User: A phenylalanine near the end of the target's chain sits among the aromatic side chains of a designed nanobody. The target is bacterial 2-amino-4-hydroxy-6-hydroxymethyldihydropteridine diphosphokinase.

Target: MPEALIALGSNVGDRLAFLRKAVGVLAEIVCVRALSAIYETAPMYVTDQPPYLNAAIRIDTNLSPMALLTKLKEIERLVGRHDGRRYGPREIDLDLVGYGALAYRYSDAKKLWLQVPHPRTPERRFVLEPLADIAPEYVLPGLDRVDRLLRQTEGDAETVRRIDDALFPI

Starting nanobody: QVQLQESGGGLVQPGGSLRLSCAASGFLSSNSFLSWVRQAPGEGREWVSSILVGNDLTYYADSVKGRFTIARDNVKNTLYLLMDSLKSDDTAVYYCARYNLVTGAYSWGQGTQVTVSS

A model of the two together, with the target as the first chain:
């Protein structure tokens, strides 16, 4: 049964509630193997955006990469609105960042629908920090182990802070 | 609706051990987190540990990691907290809580007192 690594992000509204709801919906339909801590990051592309909360989840699934992506997009709509701008505030983002040992790319004449692993993953500490919680040994195909990739982003360490305990209600 | 009832608190010496129990009445869906949260006098609530019902994934606050163990008995519908190597800083009222990840619904027990003193 293939494993998959999913990145979660939220930077508008009750960010923790959106992350929690996404996890809850996923737990009903896939086998959840691990959840990361929650990390707070600055927006990468838009000034004046609220800070993101980011997390990662490790699952087992029989869904193909495209079927899983389709399900993730359904969950995004269920949890929040998906009609915002591409790089503006998001109630919830769910991204497929690893799928077994597979290097996978699907596009058609209109656009690139899916690329796993994303070629910029090694540059994205906000993805790598949560991934290292749940899969430090995982080798992103054509790249390296998550823990080694994380160490290569040390120059950005101050932009990603663990906010431990926040996934769980108090 | 889920009702939660804690038990097992008491007075214990530093370095001692204690097991807390939380009996749940009602159905616990796989998208529920069950948690232990504690509150020392004059302090805010502090998250201690959680378990995800469906897959029994466990999480611990750094302050208790390696000393406390959360566990669940699905047949008895009961959550446990095994507390080892207790310190005076662990003195608090311990609450059992359930959070439905999808609906946001919360349930809390009434708490059980743990006192660690020499």
């Amino acid at each position: 049964m293939p494993e998959a690594l999913i990145a979660l992000g939220s930077n508008v509204g009750d960010r923790l509630a959106f992350l929690r709801k996404a996890v809850g919906v996923l737990a009903e339909i896939v086998c959840v193997r691990a959840l990361s801590a929650i990390y707070e990051t600055a927006p990468m592309y838009v000034t004046d955006q609220p800070p993101y909360l980011n997390a990662a989840i490790r699952i087992d699934t029989n869904l193909s990469p495209m079927a899983l992506l389709t399900k993730l997009k359904e969950i995004e709509r269920l949890v929040g609105r998906h009609d915002g701008r591409r790089y503006g505030p998001r109630e919830i983002d769910l991204d497929l960042v690893g799928y077994g040992a597979l290097a996978y790319r699907y596009s058609d004449a209109k656009k690139l629908w899916l690329q796993v692993p994303h070629p910029r993953t090694p540059e994205r500490r906000f993805v790598l920090e949560p991934l290292a919680d749940i899969a430090p040994e995982y080798v992103l195909p054509g790249l390296d182990r998550v823990d080694r990739l994380l160490r290569q982003t040390e120059g950005d360490a101050e932009t990603v802070r663990r906010i431990d305990d926040a996934l769980f209600p108090i | 609706q889920v009702q939660l009832q804690e038990s097992g608190g008491g007075l214990v010496q530093p370095g001692g051990s204690l097991r807390l129990s939380c009996a749940a009445s009602g159905f616990l869906s796989s998208n529920s987190f069950l948690s232990w949260v504690r509150q020392a006098p004059g302090e805010g609530r502090e998250w201690v540990s959680s378990i995800l019902v469906g897959n029994d994934l466990t999480y611990y606050a750094d302050s208790v990691k390696g000393r406390f163990t959360i566990a669940r008995d699905n047949v008895k519908n009961t959550l446990y907290l095994l507390m080892d190597s207790l310190k005076s800083d662990d003195t608090a009222v311990y609450y059992c809580a359930r959070y439905n990840l999808v609906t946001g619904a919360y349930s809390w027990g009434q708490g059980t007192q743990v006192t660690v003193s020499s």

Advisor: All structures and binding outcomes here are computational estimates, and none is measured. Numbering is sequential along each chain, not an antibody scheme. Mutations are always in the binder, and each design is built on the best so far, called the reference.

User: Asn31 in CDR1 touches target Gly24 and hydrogen-bonds to target Glu28. Is lysine in its place a downgrade?

Advisor: Yes, a predicted downgrade, with no reliable pose. Lysine could complement the glutamate's charge, but may be too long here.

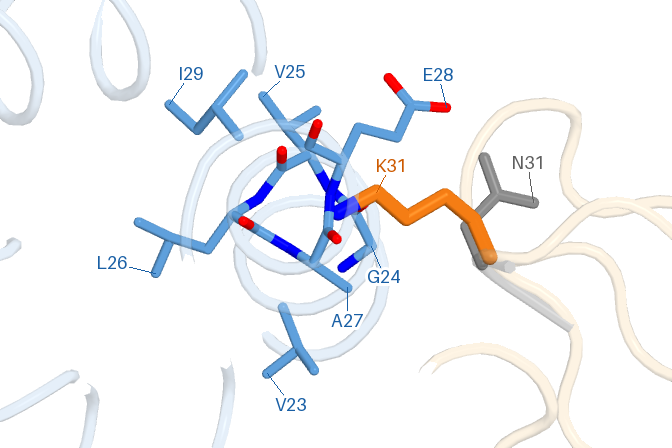
Lysine (orange) in place of Asn31 (gray), overlaid on the reference pose near target Gly24 and Glu28 (blue). Here and below, any dashes link polar atoms that lie close in one sampled model; only those that persist from model to model count as bonds in the text.

User: In CDR2, Asn55 hydrogen-bonds to target Val32's backbone, and Leu57 rests on target Arg33 and Ala34. What is the net effect of arginine in place of Asn55, isoleucine in place of Leu57 and leucine in place of Asn31?

Advisor: A net loss in predicted binding. No convincing complex forms, and the three effects cannot be separated.

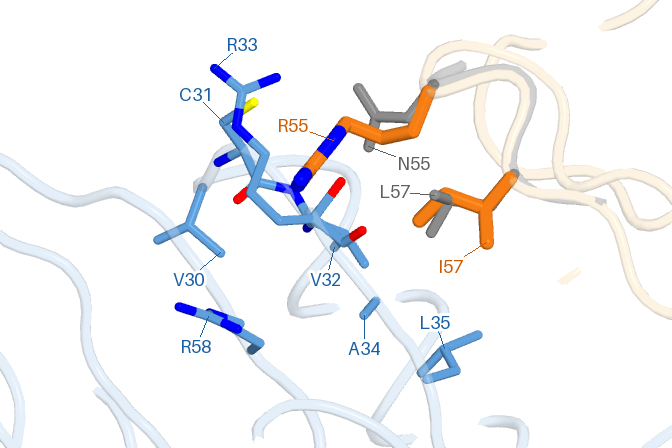
Binder Arg55 and Ile57 overlaid near target Val32, Arg33 and Ala34.

User: Is binding lost with just aspartate in place of Asn55, the partner of target Val32?

Advisor: Yes, predicted binding declines and the pose is uncertain. The shape hardly changes, so a charge beside the target's valine and backbone is the likely problem.

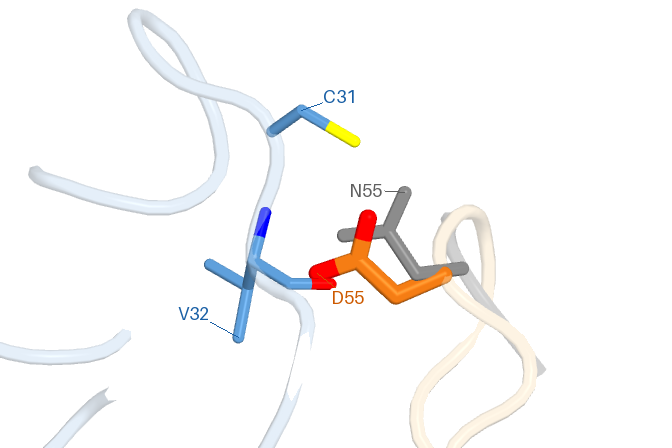
Binder Asp55 overlaid near target Cys31 and Val32.

User: Tyr59 in CDR2 hydrogen-bonds to target Leu35's backbone and touches target Phe168. Leu101 in CDR3 meets target Arg20 and Gly24, with a backbone bond to target Lys21. Is it harmful to combine aspartate in place of Tyr59, tyrosine in place of Leu101 and glutamine in place of Leu57?

Advisor: Yes, it is predicted to be harmful, with no dependable placement. Making three packing residues more polar plausibly weakens their fit.

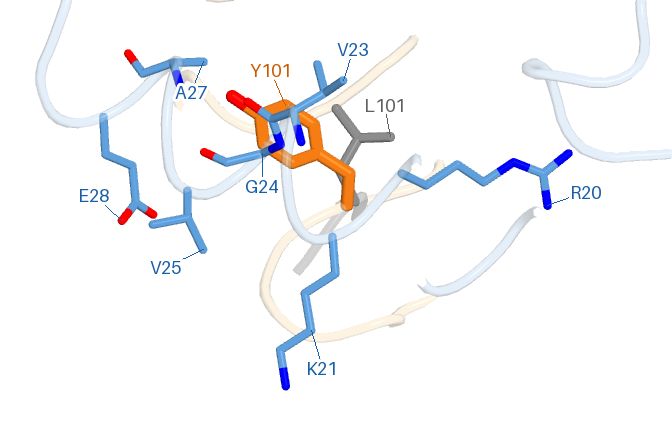
Binder Tyr101 overlaid near target Arg20, Lys21 and Gly24.

User: Phe33 in CDR1 lies against target Phe168. Does tryptophan in its place outperform the reference?

Advisor: Yes, it outperforms in the predictions and becomes the reference. The larger ring also reaches target Leu35 and Pro169, which probably outweighs binder Ser50 losing touch with target Phe168.

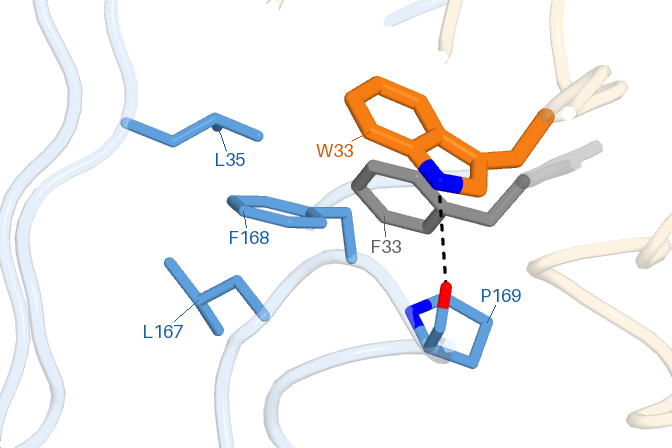
Tryptophan in place of Phe33, with target Leu35, Phe168 and Pro169.

User: Now Ser30 in CDR1 hydrogen-bonds to target Ala27's backbone, Leu57 contacts target Val32 and Leu35, and Tyr106 in CDR3 grazes target Pro169 and Ile170. What is the verdict on phenylalanine in place of Ser30, tyrosine in place of Leu57 and leucine in place of Tyr106?

Advisor: Very unfavourable; computed binding drops sharply, without a settled pose. The new rings may crowd the interface, though no single mutation can be blamed.

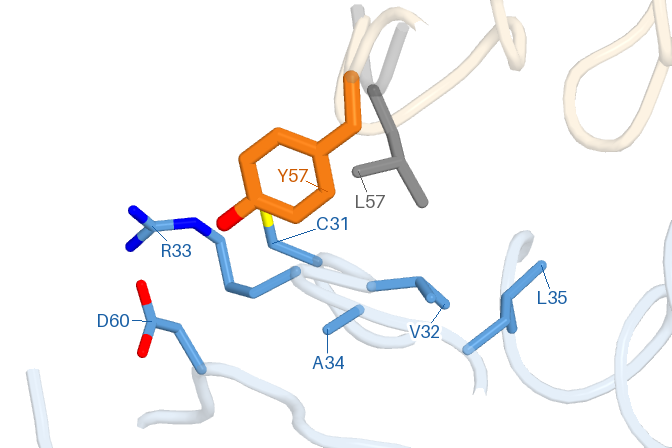
Binder Tyr57 overlaid near target Val32 and Leu35.

User: Asn55 still bonds to target Val32's backbone. Is tyrosine in its place a downgrade?

Advisor: Yes, a large predicted downgrade. The binder's placement is doubtful, perhaps because the ring is too bulky beside this strand.

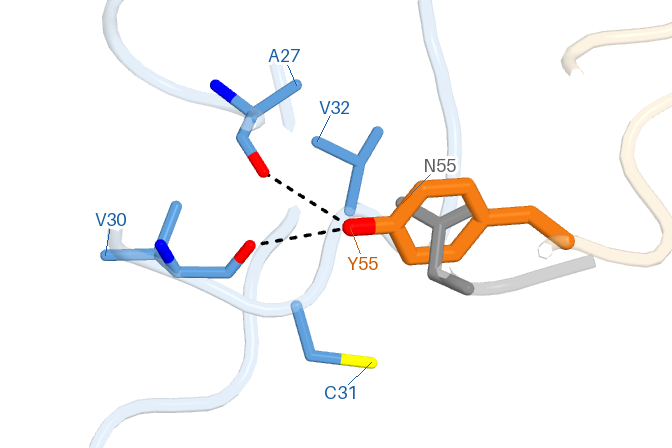
Tyrosine in place of Asn55, with target Cys31 and Val32.

User: Asn31 still meets target Gly24 and Glu28. With binder Trp33 present, what is the net effect of lysine in place of Asn31?

Advisor: A large net loss in modelled binding, again without a trustworthy pose. Failure in both backgrounds suggests a local misfit.

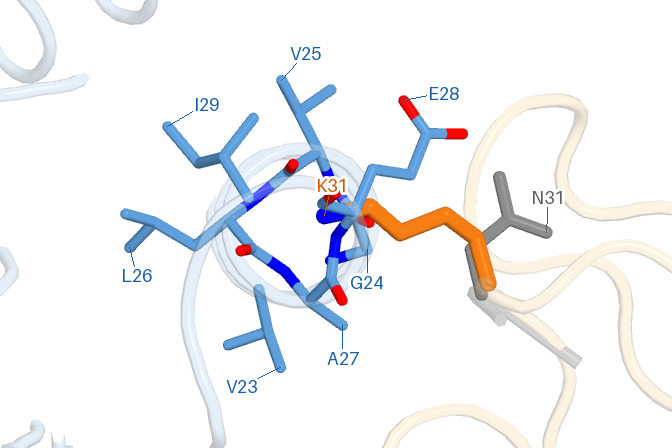
Binder Lys31 overlaid near target Gly24, Ala27 and Glu28.

User: Ser30 bonds to target Ala27, Asn31 to target Glu28, and Leu101 covers target Gly24. Is binding lost with isoleucine in place of Ser30, histidine in place of Asn31 and tyrosine in place of Leu101?

Advisor: Yes, predicted binding declines steeply, and no clear arrangement emerges. Three larger side chains may be too much against one helix.

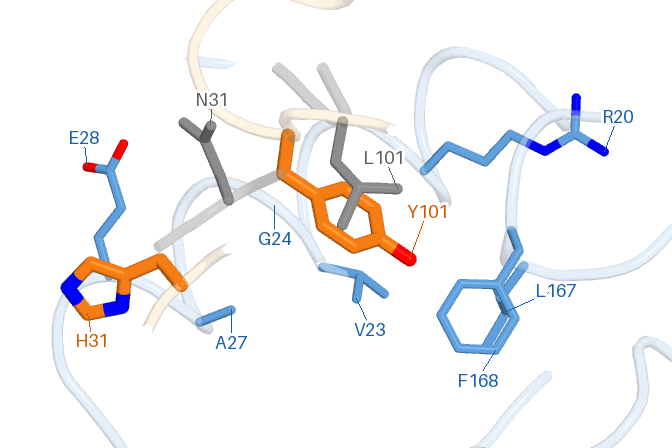
Binder Tyr101 and His31, with target Arg20, Gly24 and Glu28.

User: Asn31 and Leu101 face that helix, while Leu57 sits on target Val32 and Leu35. Is it harmful to put glutamate in place of Asn31, isoleucine in place of Leu57 and phenylalanine in place of Leu101?

Advisor: No, it is predicted to be about neutral, so the reference stays. The binder shifts: Phe101 spreads over target Lys21, Gly24, Val25 and Glu28, Ile57 brushes target Ala27, and Glu31 has no steady partner. Binder Trp33 and Leu52 gain helix contacts, while Asn55 loses its hydrogen bond and Val102 leaves target Gly24. Gains and losses apparently cancel.

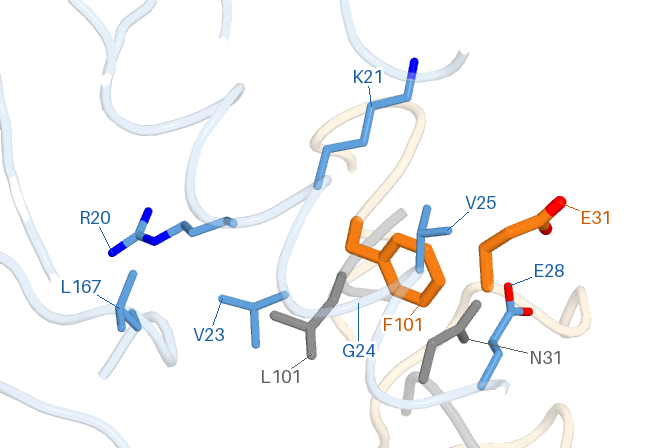
Binder Phe101 and Glu31, with target Lys21, Gly24, Val25 and Glu28.

User: Ser30 reaches only target Ala27's backbone. Does arginine in its place outperform the reference?

Advisor: Yes, it is expected to bind better, and Arg30 joins Trp33 in the reference. It hydrogen-bonds to the backbones of target Ala27 and Val30 and leans on target Glu28. Its reach and multiple donors probably suit the carbonyls at the helix's end.

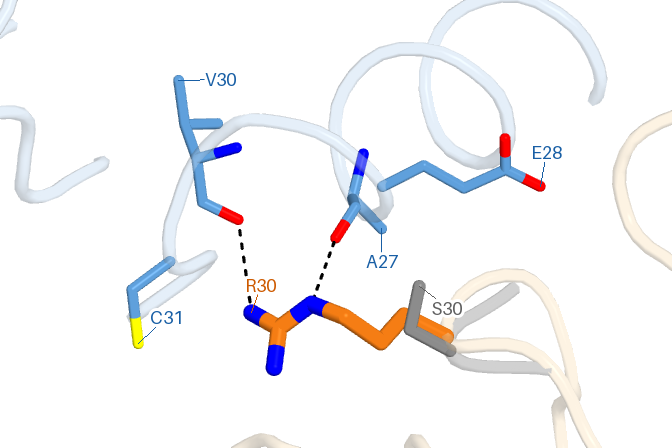
Arginine in place of Ser30, with target Ala27, Glu28 and Val30.

User: Val102 in CDR3 nestles against target Lys21, Gly24 and Val25. What verdict does aspartate in its place get?

Advisor: Strongly unfavourable; predicted binding plunges, leaving no credible pose. Burying a charge on this largely nonpolar patch likely costs more than the nearby lysine repays.

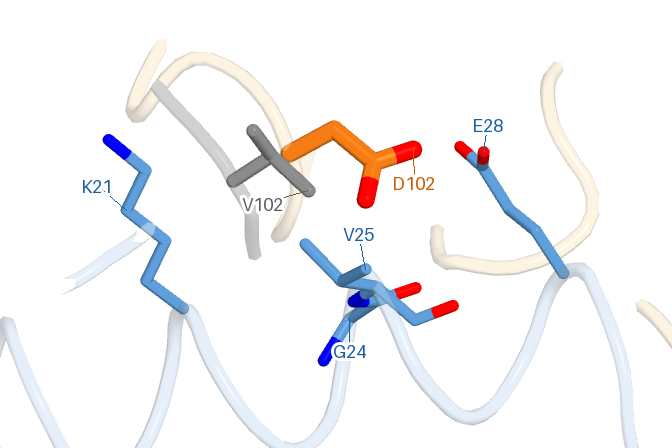
Binder Asp102 overlaid near target Lys21, Gly24 and Val25.

User: Leu57 now touches only target Leu35. Is alanine in its place a downgrade?

Advisor: Yes, a severe predicted downgrade, with the pose unresolved. A methyl group is probably too short to maintain hydrophobic contact with the strand.

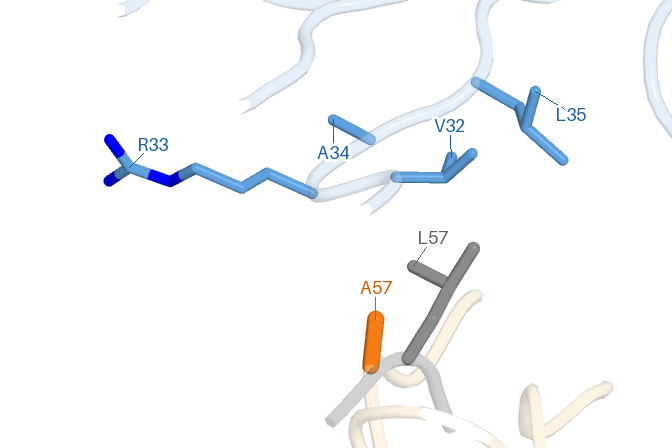
Alanine in place of Leu57, with target Val32 through Leu35.

User: Leu101 contacts target Arg20 and Gly24 and shares a backbone hydrogen bond with target Lys21. What is the net effect of valine in its place?

Advisor: A heavy net loss in computed binding, with no well-defined complex. Valine is shorter and branches nearer the backbone, so reach and shape seem to matter beyond hydrophobicity.

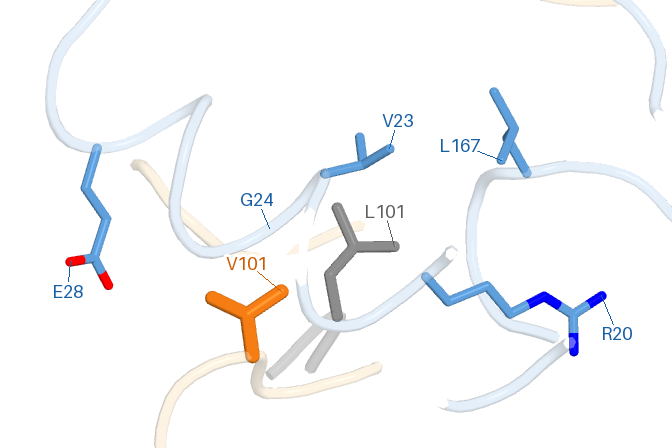
Valine in place of Leu101, with target Arg20, Val23 and Gly24.

User: Trp33 covers target Leu35, Phe168 and Pro169. In CDR3, Gly104 has no steady contact and Tyr106 meets target Pro169. Is binding lost with phenylalanine in place of Trp33 and glutamate in place of both Gly104 and Tyr106?

Advisor: No, predicted binding improves, and all three enter the reference. Phe33 keeps target Leu35 and Phe168, Glu104 skims target Arg20 and Lys21, and Glu106 just reaches target Pro169. Binder Ser50 regains target Phe168 and Leu57 adds target Ala34. However, Arg30 leaves target Glu28, binder Tyr99 leaves target Arg20, and Leu101 loses its backbone bond. Attraction between Glu104 and the basic pair may help, but the contacts do not clearly explain the gain.

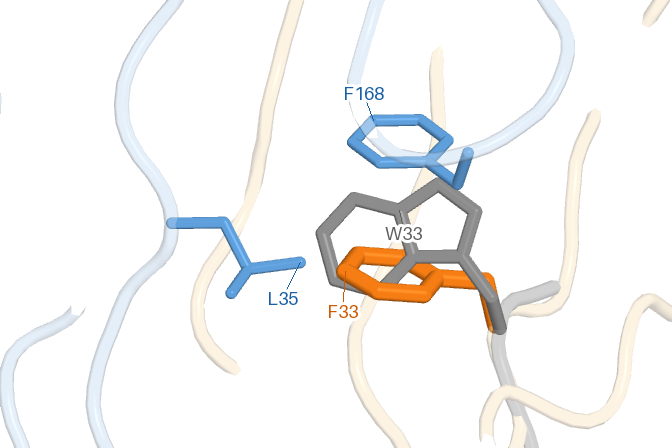
Phenylalanine in place of Trp33, superimposed on the new pose beside target Leu35 and Phe168.

User: Asn55 now hydrogen-bonds to target Arg33's backbone. Is valine in its place likely to be harmful?

Advisor: No, it is predicted to be beneficial and is kept. Valine gives up the bond and only lightly touches target Cys31 and Val32. That explains little, though a compact, uncharged side chain may fit where aspartate and tyrosine do not.

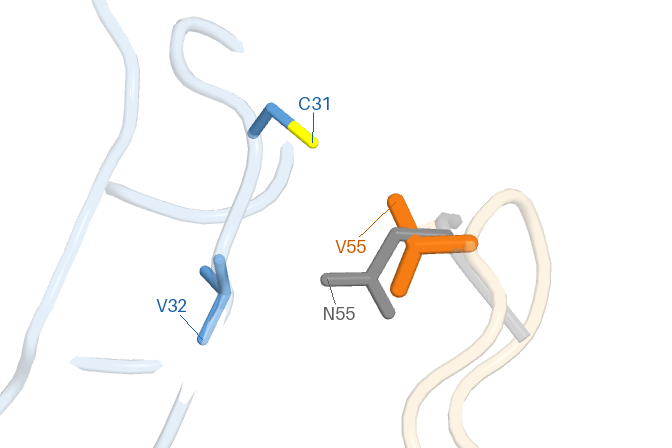
Valine in place of Asn55, superimposed on the new pose beside target Cys31 and Val32.

User: Which design is best overall?

Advisor: This one, which differs from the start at Arg30, Val55, Glu104 and Glu106. It is predicted to bind far better than the starting nanobody, with a confidently modelled interface.

Final nanobody: QVQLQESGGGLVQPGGSLRLSCAASGFLSRNSFLSWVRQAPGEGREWVSSILVGVDLTYYADSVKGRFTIARDNVKNTLYLLMDSLKSDDTAVYYCARYNLVTEAESWGQGTQVTVSS

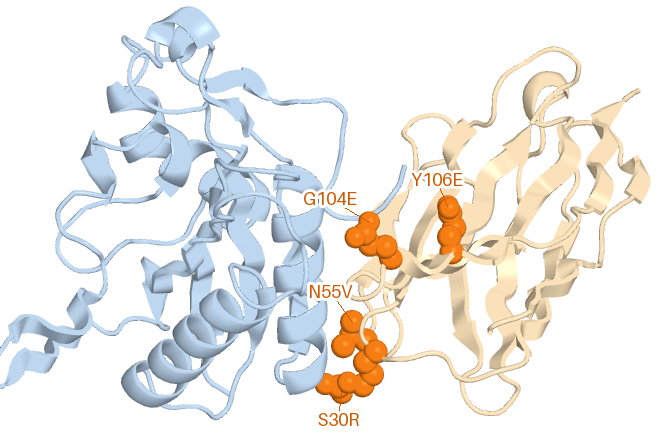
The final complex, with the target pale blue, the binder pale orange and side chains that differ from the start as orange spheres.

User: What does this target want from a binder?

Advisor: The predictions favour aromatic side chains around target Phe168 and Pro169, supplied by binder Phe33, Trp47, Tyr59 and Tyr99, with tryptophan also working at 33. Along the target's strand, they favour Tyr59's hydrogen bond to the backbone, leucine at binder position 57 and a compact, uncharged residue at 55.

Against the target's helix, they favour hydrophobic Leu101 and Val102 on the binder, with hydrogen bonds from Arg30 and Asn31. Glutamates at binder positions 104 and 106 are accommodated at the rim, although their separate value is unknown.

The binder mutations that lower predicted binding on their own are the ones to avoid: lysine at 31, aspartate or tyrosine at 55, aspartate at 102, and shortening Leu57 to alanine or Leu101 to valine.